Designing a nanobody against O-acetyl-ADP-ribose deacetylase

The target is O-acetyl-ADP-ribose deacetylase, also called regulator of RNase III.

Target sequence, possibly a single domain: MVDVTVTPEPVTELPDNTIFVFGSNKAGFHGGGAARYAHQHFGAEWGVGDGATGRCYAIDTMSGWEEMRAAVERFLAYAAEHPDLTFWVSRLGTGIAGYPVTEVASLFTHHGDNVVLPASFQTH

The site consists mostly of target loops, including those bearing Phe29, Gly31 to Gly33, Trp46 and Ile96, along with helical residues such as Arg36 and Tyr37.

Starting nanobody sequence: EVQLQESGGGLVQAGGSLRLSCAASGRTFGIAQFGWFRQAPGKEREFVAEIVLIRGGTYYADSVKGRFTISRDNAKNTVYLQMNSLKPEDTAVYYCAAEDETPEDAVYWGQGTQVTVSS

The two are predicted to dock like this:
Amino acid sequence: MVDVTVTPEPVTELPDNTIFVFGSNKAGFHGGGAARYAHQHFGAEWGVGDGATGRCYAIDTMSGWEEMRAAVERFLAYAAEHPDLTFWVSRLGTGIAGYPVTEVASLFTHHGDNVVLPASFQTH
Amino acid sequence: EVQLQESGGGLVQAGGSLRLSCAASGRTFGIAQFGWFRQAPGKEREFVAEIVLIRGGTYYADSVKGRFTISRDNAKNTVYLQMNSLKPEDTAVYYCAAEDETPEDAVYWGQGTQVTVSS
Repeated sequence: MVDVTVTPEPVTELPDNTIFVFGSNKAGFHGGGAARYAHQHFGAEWGVGDGATGRCYAIDTMSGWEEMRAAVERFLAYAAEHPDLTFWVSRLGTGIAGYPVTEVASLFTHHGDNVVLPASFQTH
Repeated sequence: EVQLQESGGGLVQAGGSLRLSCAASGRTFGIAQFGWFRQAPGKEREFVAEIVLIRGGTYYADSVKGRFTISRDNAKNTVYLQMNSLKPEDTAVYYCAAEDETPEDAVYWGQGTQVTVSS
């Protein structure tokens, strides 16, 4: 049974009305890790590196910190406009992008009730 | 478990060329993409180039586009970075990274190789 109070690590299935939020490169080349899984199973489109795509939302984590922070801000605004959906945020930015968990977690300090974070973003 | 070893770094004059290699060993079956990153003293590590294996797509940082080429030799589990028209600002330690295909986002890093571009 999946604990819906935190995003599973990893996410391999999505409940109804749930959007998988994952880290991408700018080009949307979803070739490995969570991005590959999102492309194969949740409808994330090859070539979409930012924004809503299939049952997912892509966040560009590979273009530098300021671009990532702006992308997260766009995501949070998007989530606020869709209160009927639940957004499961992955450990984005902490894989090949290489940012410390504490830095990435700080981008999600203020979020709506429909945004769910992984346990690792909540243990600091 | 995957081990990555970079080679080919060194000192080169501005305008010159250098080819870096990244040899992968161990359980390489599940690797889905390789990337090159670099870090100059006192700066954050930055992305340079990426090759995605299942479709062969390549992606480059704006600062190196047109000058650097990432490629792969499938037979040798080796990834290359061809660096042309080198500039002093390309001076850095260059790291190879590999990401596996699983949703856990496992990432493996090499030890790095120094590239120094003299003016």

Numbering is sequential along each chain, not an antibody scheme, and CDR1 to CDR3 are the nanobody's binding loops. All structures and binding outcomes here are computed, not measured. Each variant places replacements in the best design so far, and they carry forward only where stated.

1. Problem: Arg55 in CDR2 rests on target Trp46, while in CDR3 Asp100 shares a backbone hydrogen bond with target Gly33 and Thr102 grazes Gly33 and Ala34. What comes of changing arginine 55 to glycine, aspartate 100 to glutamate and threonine 102 to glutamate? Solution: The variant ranks lower than the start. Gly55 has no steady partner, and hydrogen bonds to target Gly33, Asn25 and Ala34 disappear, which probably explains the drop.

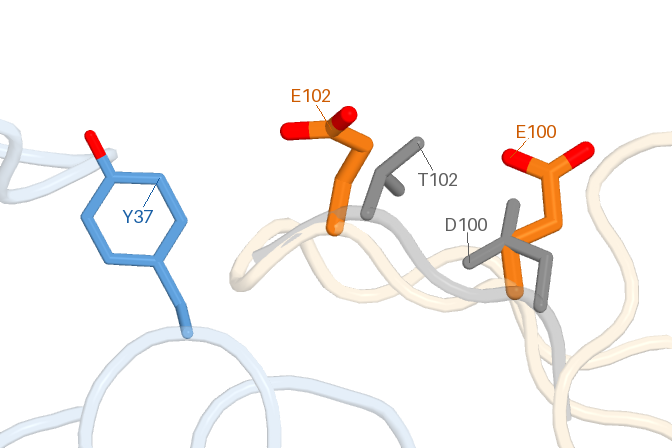
Threonine 102 to glutamate and aspartate 100 to glutamate near target Tyr37, with old side chains gray, new ones orange and target residues blue. Throughout, dashed lines are the polar contacts of just the one model drawn; the description keeps to bonds found in a majority of the models.

2. Problem: Binder Tyr59 lies against target Lys26 and Ala27, Glu99 against Ile96, and Pro103 against Pro10 and Tyr37. What if we change tyrosine 59 to phenylalanine, glutamate 99 to glutamine and proline 103 to histidine? Solution: Predicted binding is far worse. No reliable pose emerges, so it is only a guess that CDR3 misses the proline's rigidity.

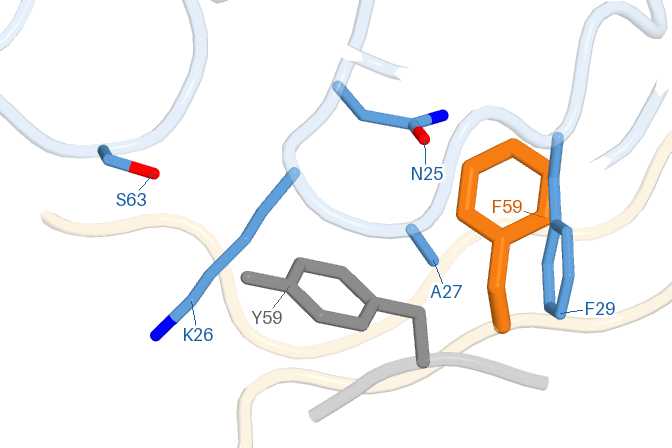
Tyrosine 59 to phenylalanine, with target Asn25, Lys26, Ala27 and Phe29.

3. Problem: Binder Glu50 hydrogen-bonds to target Asn25, Gly57 brushes Phe29, and Asp105 meets Gly33 and bonds to the Ala34 backbone. How do glutamate 50 to arginine, glycine 57 to glutamate and aspartate 105 to glutamate fare? Solution: Together they are predicted to be strongly deleterious. The nanobody cannot be placed with confidence, leaving no contacts to explain why.

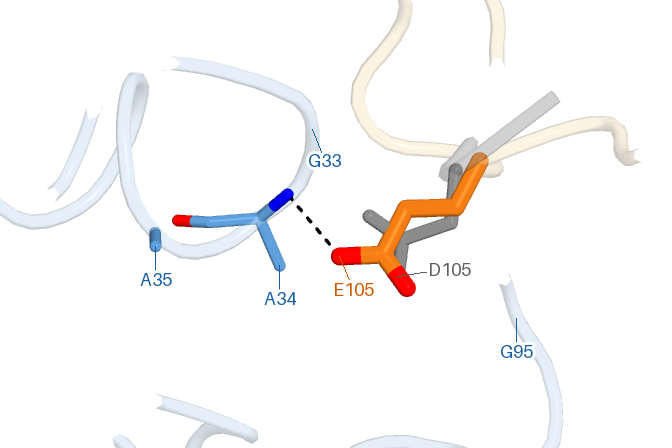
Aspartate 105 to glutamate beside target Gly33, Ala34, Ala35 and Gly95.

4. Problem: Binder Asp100 pairs with the backbone of target Gly33, and Glu104 leans on target Pro10. What follows from aspartate 100 to glutamate with glutamate 104 to glycine? Solution: The pair is expected to reduce affinity sharply. The binding geometry becomes uncertain, perhaps because a flexible glycine loosens CDR3, though neither replacement is tested alone.

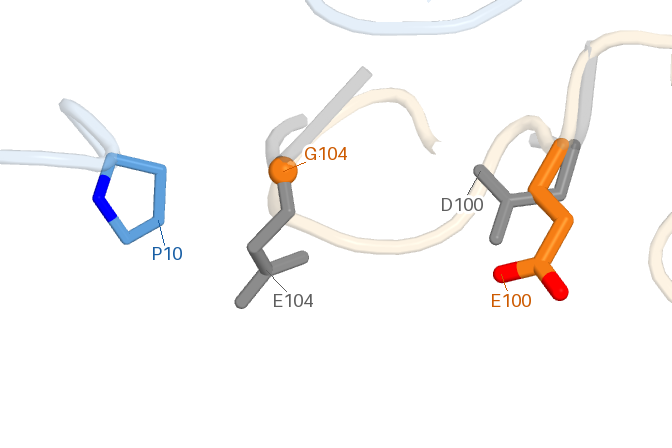
Glutamate 104 to glycine and aspartate 100 to glutamate, overlaid on the earlier pose near target Pro10.

5. Problem: Gln33 in CDR1 skims target Phe29, Gly31, Gly32 and Ile96, and Gly57 in CDR2 just reaches Phe29. What do glutamine 33 to valine and glycine 57 to isoleucine do? Solution: This variant ranks higher and becomes the best design so far. Val33 settles on target Gly31 and Ile57 on Phe29 and Trp46, while binder Glu99 gains contact with Gly32 and Gly33. Covering aromatic rings with nonpolar side chains plausibly outweighs the lost contact with target Lys26 and hydrogen bond to Ala34.

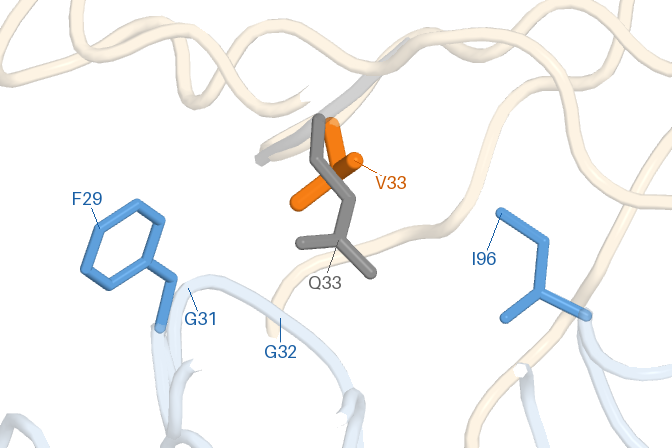
Glutamine 33 to valine among target Phe29, Gly31, Gly32 and Ile96.

6. Problem: Binder Ile57 now covers target Phe29 and Trp46, while Glu104 touches target Pro10 and makes a backbone hydrogen bond to Arg91. What about isoleucine 57 to threonine and glutamate 104 to threonine? Solution: The variant ranks far lower. Thr57 still meets both rings, but Thr104 only grazes target Gly33, and binder Ala97 leaves target Ile96. The smaller, more polar threonine may cover the rings less well, and a new hydrogen bond to target His39 apparently cannot compensate.

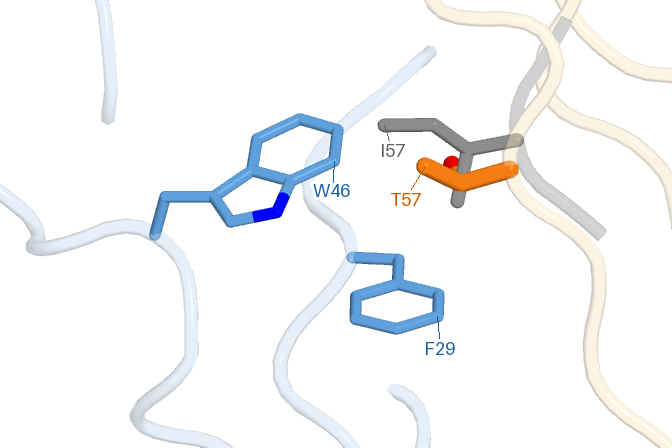
Isoleucine 57 to threonine beside target Phe29 and Trp46.

7. Problem: Binder Val52 sits on target Gly31, Glu101 forms a salt bridge with Arg36, and Thr102 brushes Gly33 and Ala34. How do valine 52 to isoleucine, glutamate 101 to isoleucine and threonine 102 to serine perform? Solution: The combination is expected to hurt. Ile52 adds target Phe29 and Trp46, and Ile101 trades the salt bridge for a backbone hydrogen bond with Gly33, while some packing on target Ile96 and Gly33 is lost. These mixed changes do not identify a cause.

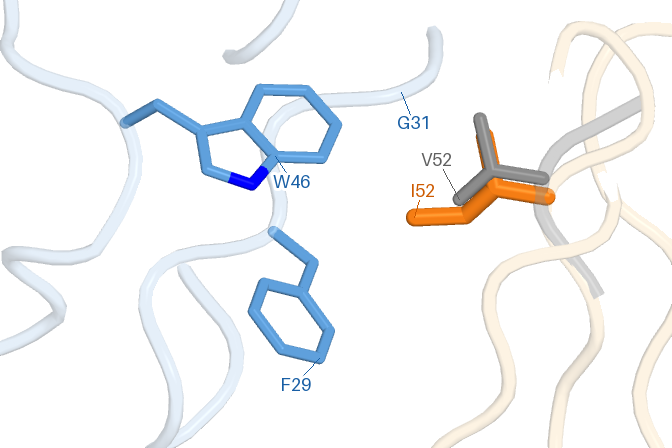
Valine 52 to isoleucine, with target Phe29, Gly31 and Trp46.

8. Problem: Binder Val33 and Val52 both contact target Gly31, and Asp105 contacts target Gly33. What results from valine 33 to threonine, valine 52 to alanine and aspartate 105 to arginine? Solution: The variant is predicted to bind far worse. It has no dependable pose; weaker nonpolar packing and a long arginine may both suit the glycine-rich loop poorly.

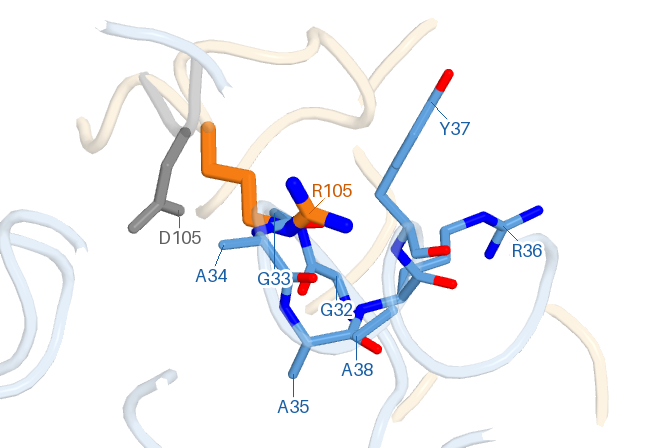
Aspartate 105 to arginine, overlaid on the earlier pose beside target Gly32 through Ala38.

9. Problem: Binder Ile57 meets target Phe29 and Trp46, Tyr59 meets Asn25, Ala27 and Phe29, and Asp105 meets Gly33. What happens with isoleucine 57 to threonine, tyrosine 59 to tryptophan and aspartate 105 to asparagine? Solution: This set ranks lower. Trp59 exchanges target Ala27 for Met62 and Asn105 gains a hydrogen bond to Arg91, but Thr57 loses Trp46. Reduced cover of that ring may contribute.

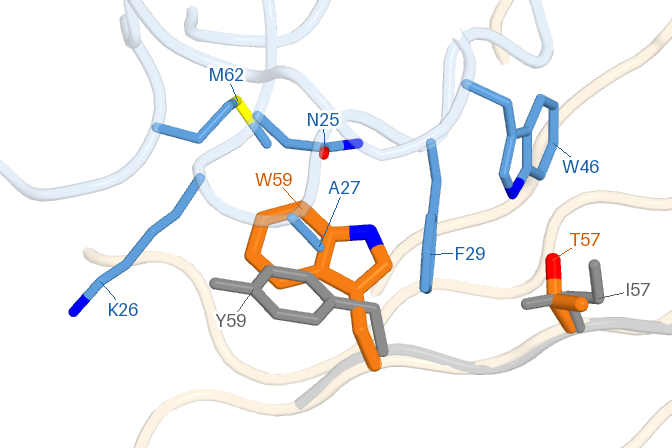
Tyrosine 59 to tryptophan and isoleucine 57 to threonine, with target Asn25, Phe29, Trp46 and Met62.

10. Problem: Ala32 in CDR1 lightly touches target Gly31, Gly32 and Arg36, and binder Glu50 hydrogen-bonds to target Asn25. What is the effect of alanine 32 to serine with glutamate 50 to asparagine? Solution: Expected affinity falls steeply. Without a trustworthy pose, the cause remains unclear.

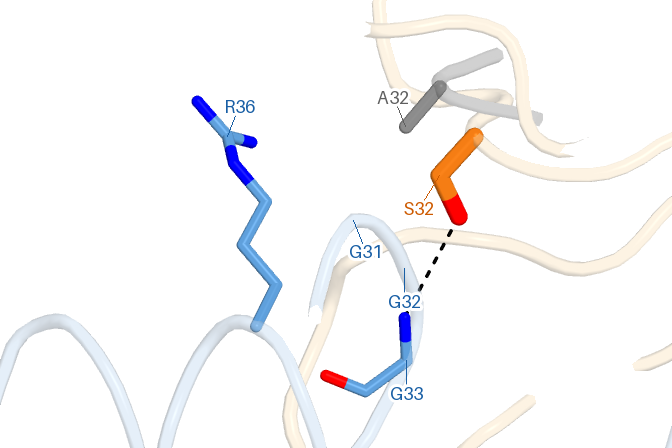
Alanine 32 to serine near target Gly31, Gly32, Gly33 and Arg36.

11. Problem: Binder Ala32 skims the target's glycine-rich loop and Arg36, Ile57 covers Phe29 and Trp46, and Pro103 nestles against Pro10, Thr12 and Tyr37. How about alanine 32 to leucine, isoleucine 57 to valine and proline 103 to lysine? Solution: The variant ranks far lower. Its placement is uncertain, and a flexible, charged lysine may be a poor substitute for the compact proline ring.

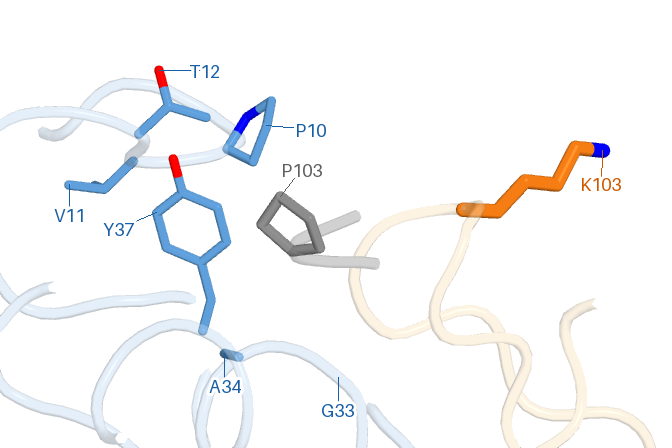
Proline 103 to lysine, overlaid on the earlier pose near target Pro10, Thr12 and Tyr37.

12. Problem: Binder Thr58 grazes target Phe29, Glu101 pairs with Arg36, and Val107 rests on Gly95 and Ile96. What do threonine 58 to valine, glutamate 101 to tryptophan and valine 107 to tyrosine bring? Solution: They are predicted to be highly deleterious. No convincing pose is found, possibly because two large aromatic side chains crowd the CDR3 interface.

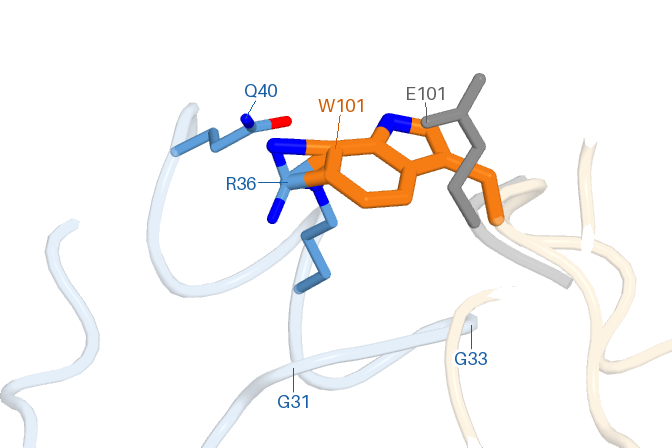
Glutamate 101 to tryptophan, with target Gly31, Gly33, Arg36 and Gln40.

13. Problem: Binder Arg55 lies on target Trp46, and Thr102 hardly reaches target Gly33 and Ala34. How does arginine 55 to glycine with threonine 102 to glutamate compare? Solution: It is predicted to bind far worse, with no reliable pose. Both replacements also appear in variant 1, so their separate effects are unresolved.

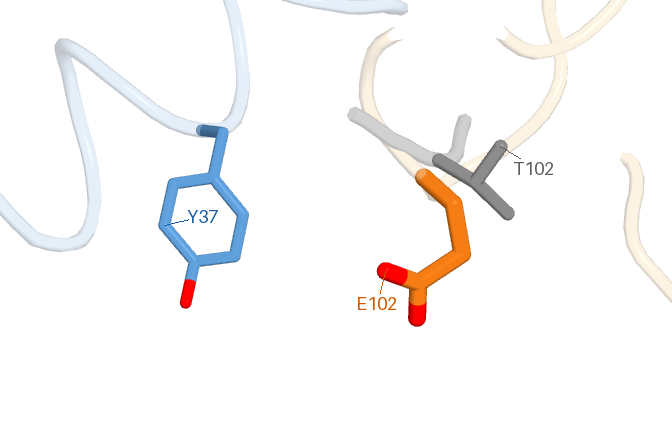
Threonine 102 to glutamate near target Tyr37.

14. Problem: Binder Glu101 makes its salt bridge with target Arg36, and Pro103 contacts target Pro10, Thr12 and Tyr37. What if we change glutamate 101 to lysine and proline 103 to arginine? Solution: These replacements are expected to hurt greatly. The complex cannot be modelled confidently, but repulsion between the new positive charges and target Arg36 is a reasonable inference.

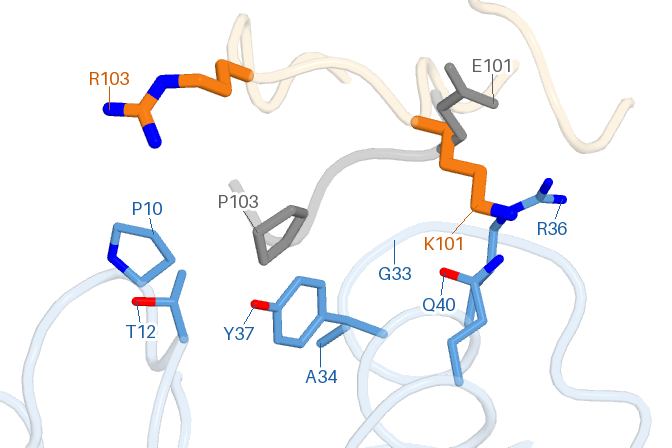
Proline 103 to arginine and glutamate 101 to lysine, overlaid on the earlier pose near target Pro10, Arg36 and Tyr37.

15. Problem: Binder Ile57 sits against target Phe29 and Trp46, and Glu101 against target Arg36. Where do isoleucine 57 to threonine and glutamate 101 to proline lead? Solution: The variant ranks far lower and has no settled pose. Proline may distort the CDR3 backbone beside target Gly33, although Thr57 also appears in lower-ranking variants 6 and 9.

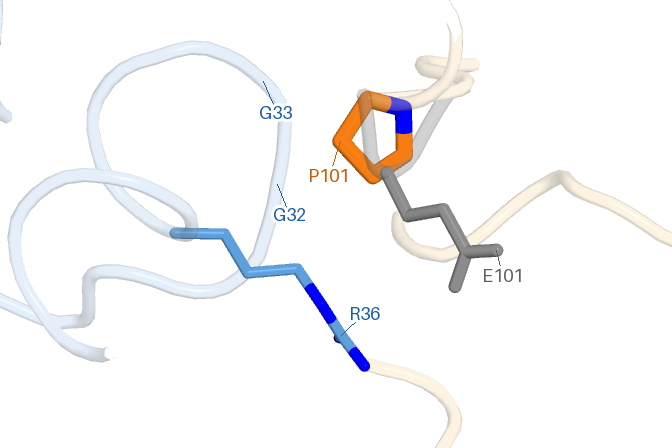
Glutamate 101 to proline, overlaid on the earlier pose beside target Gly32, Gly33 and Arg36.

16. Problem: Binder Ile57 spans target Phe29 and Trp46, while Thr102 skims target Gly33 and Ala34. What comes of isoleucine 57 to arginine and threonine 102 to histidine? Solution: A large loss of affinity is predicted. The pose is unreliable; the aromatic patch may prefer a nonpolar partner, or position 102 may tolerate change poorly.

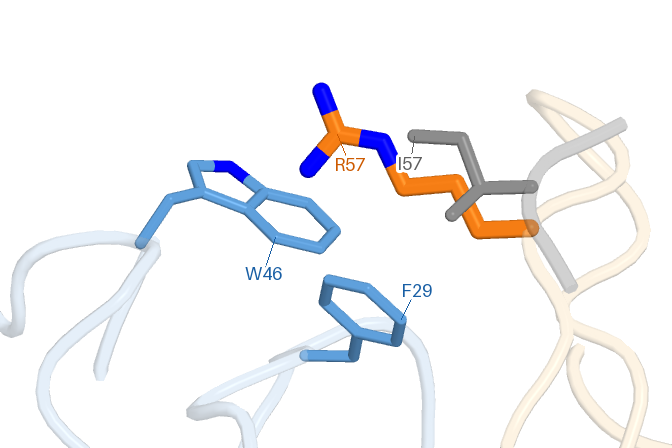
Isoleucine 57 to arginine beside target Phe29 and Trp46.

17. Problem: Binder Val52 touches target Gly31, Arg55 touches Trp46, and Val107 touches Gly95 and Ile96. How do valine 52 to isoleucine, arginine 55 to glycine and valine 107 to alanine fare? Solution: They are expected to enhance affinity, and this becomes the best design so far. Ile52 reaches target Phe29 and Trp46 as well as Gly31, perhaps making up for Gly55, which has no steady partner. Ala107 keeps both its contacts, and binder Asp105 regains its hydrogen bond to target Ala34. Ile52 and Gly55 each appear in lower-ranking variants too, so context seems to matter.

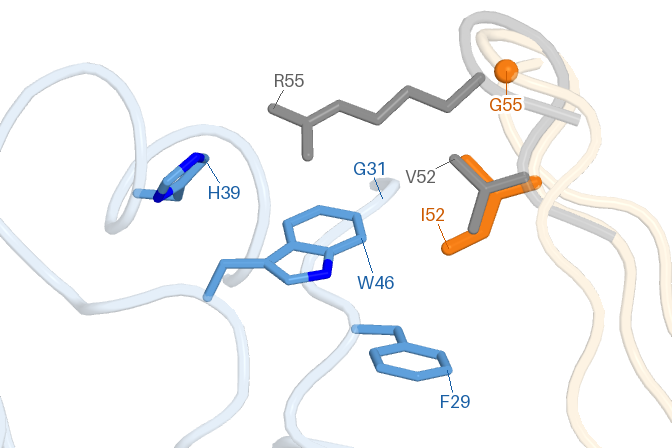
Valine 52 to isoleucine and arginine 55 to glycine, with target Phe29, Gly31, His39 and Trp46.

18. Problem: Binder Glu50 hydrogen-bonds to target Asn25, Glu101 forms the salt bridge with Arg36, and Glu104 leans on Pro10. What follows from glutamate 50 to isoleucine, glutamate 101 to isoleucine and glutamate 104 to threonine? Solution: The set is predicted to be beneficial and is kept. Ile101 lies along target Arg36 and makes a backbone hydrogen bond with Gly33, while Ile50 only brushes Asn25 and Met62, and Thr104 grazes Pro10. The contacts alone do not explain the gain, but removing charges may lower the cost of shedding water on binding.

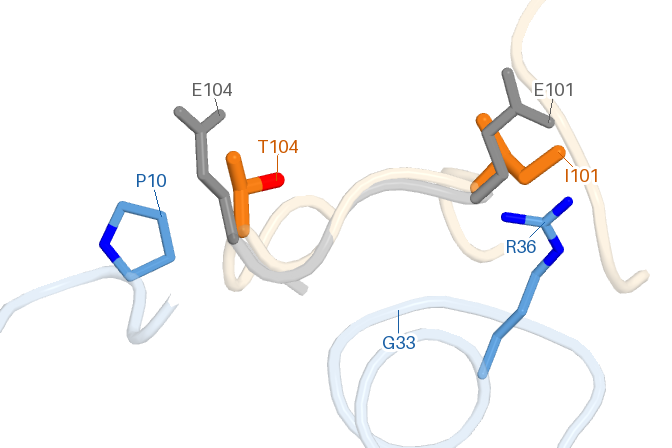
Glutamate 101 to isoleucine and glutamate 104 to threonine, with target Pro10, Gly33 and Arg36.

Variant 18 is the overall best, combining its own replacements with those of variants 5 and 17. It ranks far higher than the start, and its interface is predicted with confidence.

Final nanobody sequence: EVQLQESGGGLVQAGGSLRLSCAASGRTFGIAVFGWFRQAPGKEREFVAIIILIGGITYYADSVKGRFTISRDNAKNTVYLQMNSLKPEDTAVYYCAAEDITPTDAAYWGQGTQVTVSS

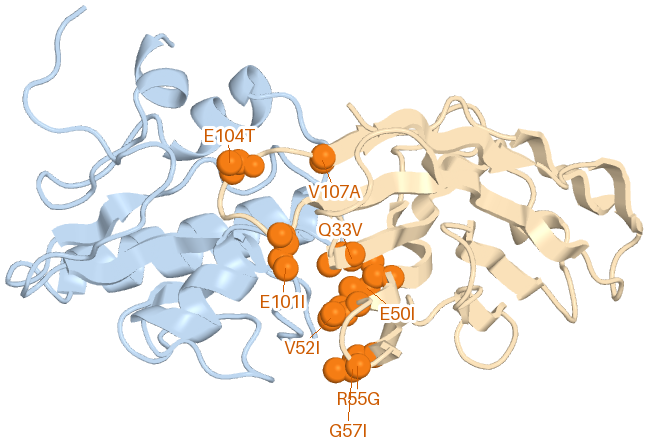
The whole final complex, with the target pale blue, the binder pale orange and side chains that differ from the start as orange spheres.

Against this target, the predictions favor branched nonpolar side chains around target Phe29, Gly31 and Trp46, supplied by binder Val33, Ile52 and Ile57, with Tyr59 alongside. In CDR3 they favor backbone hydrogen bonds from positions 100 and 101 to target Gly33, and a proline at 103 against target Pro10 and Tyr37. The salt bridge to target Arg36 appears dispensable. Binder Phe37, Ala97, Glu99, Ala107 and Trp109 surround target Ile96, while framework Phe37 and Phe47 cover target Met62.

The predictions disfavor variants with polar or charged residues at binder position 57, positive charges at 101 or 103, large aromatics at 101 and 107, or longer side chains at 100 or 105. Every variant that replaces binder Thr102 or Pro103 also ranks lower. Because the replacements always come in groups, these preferences describe combinations and do not establish the effect of any single residue.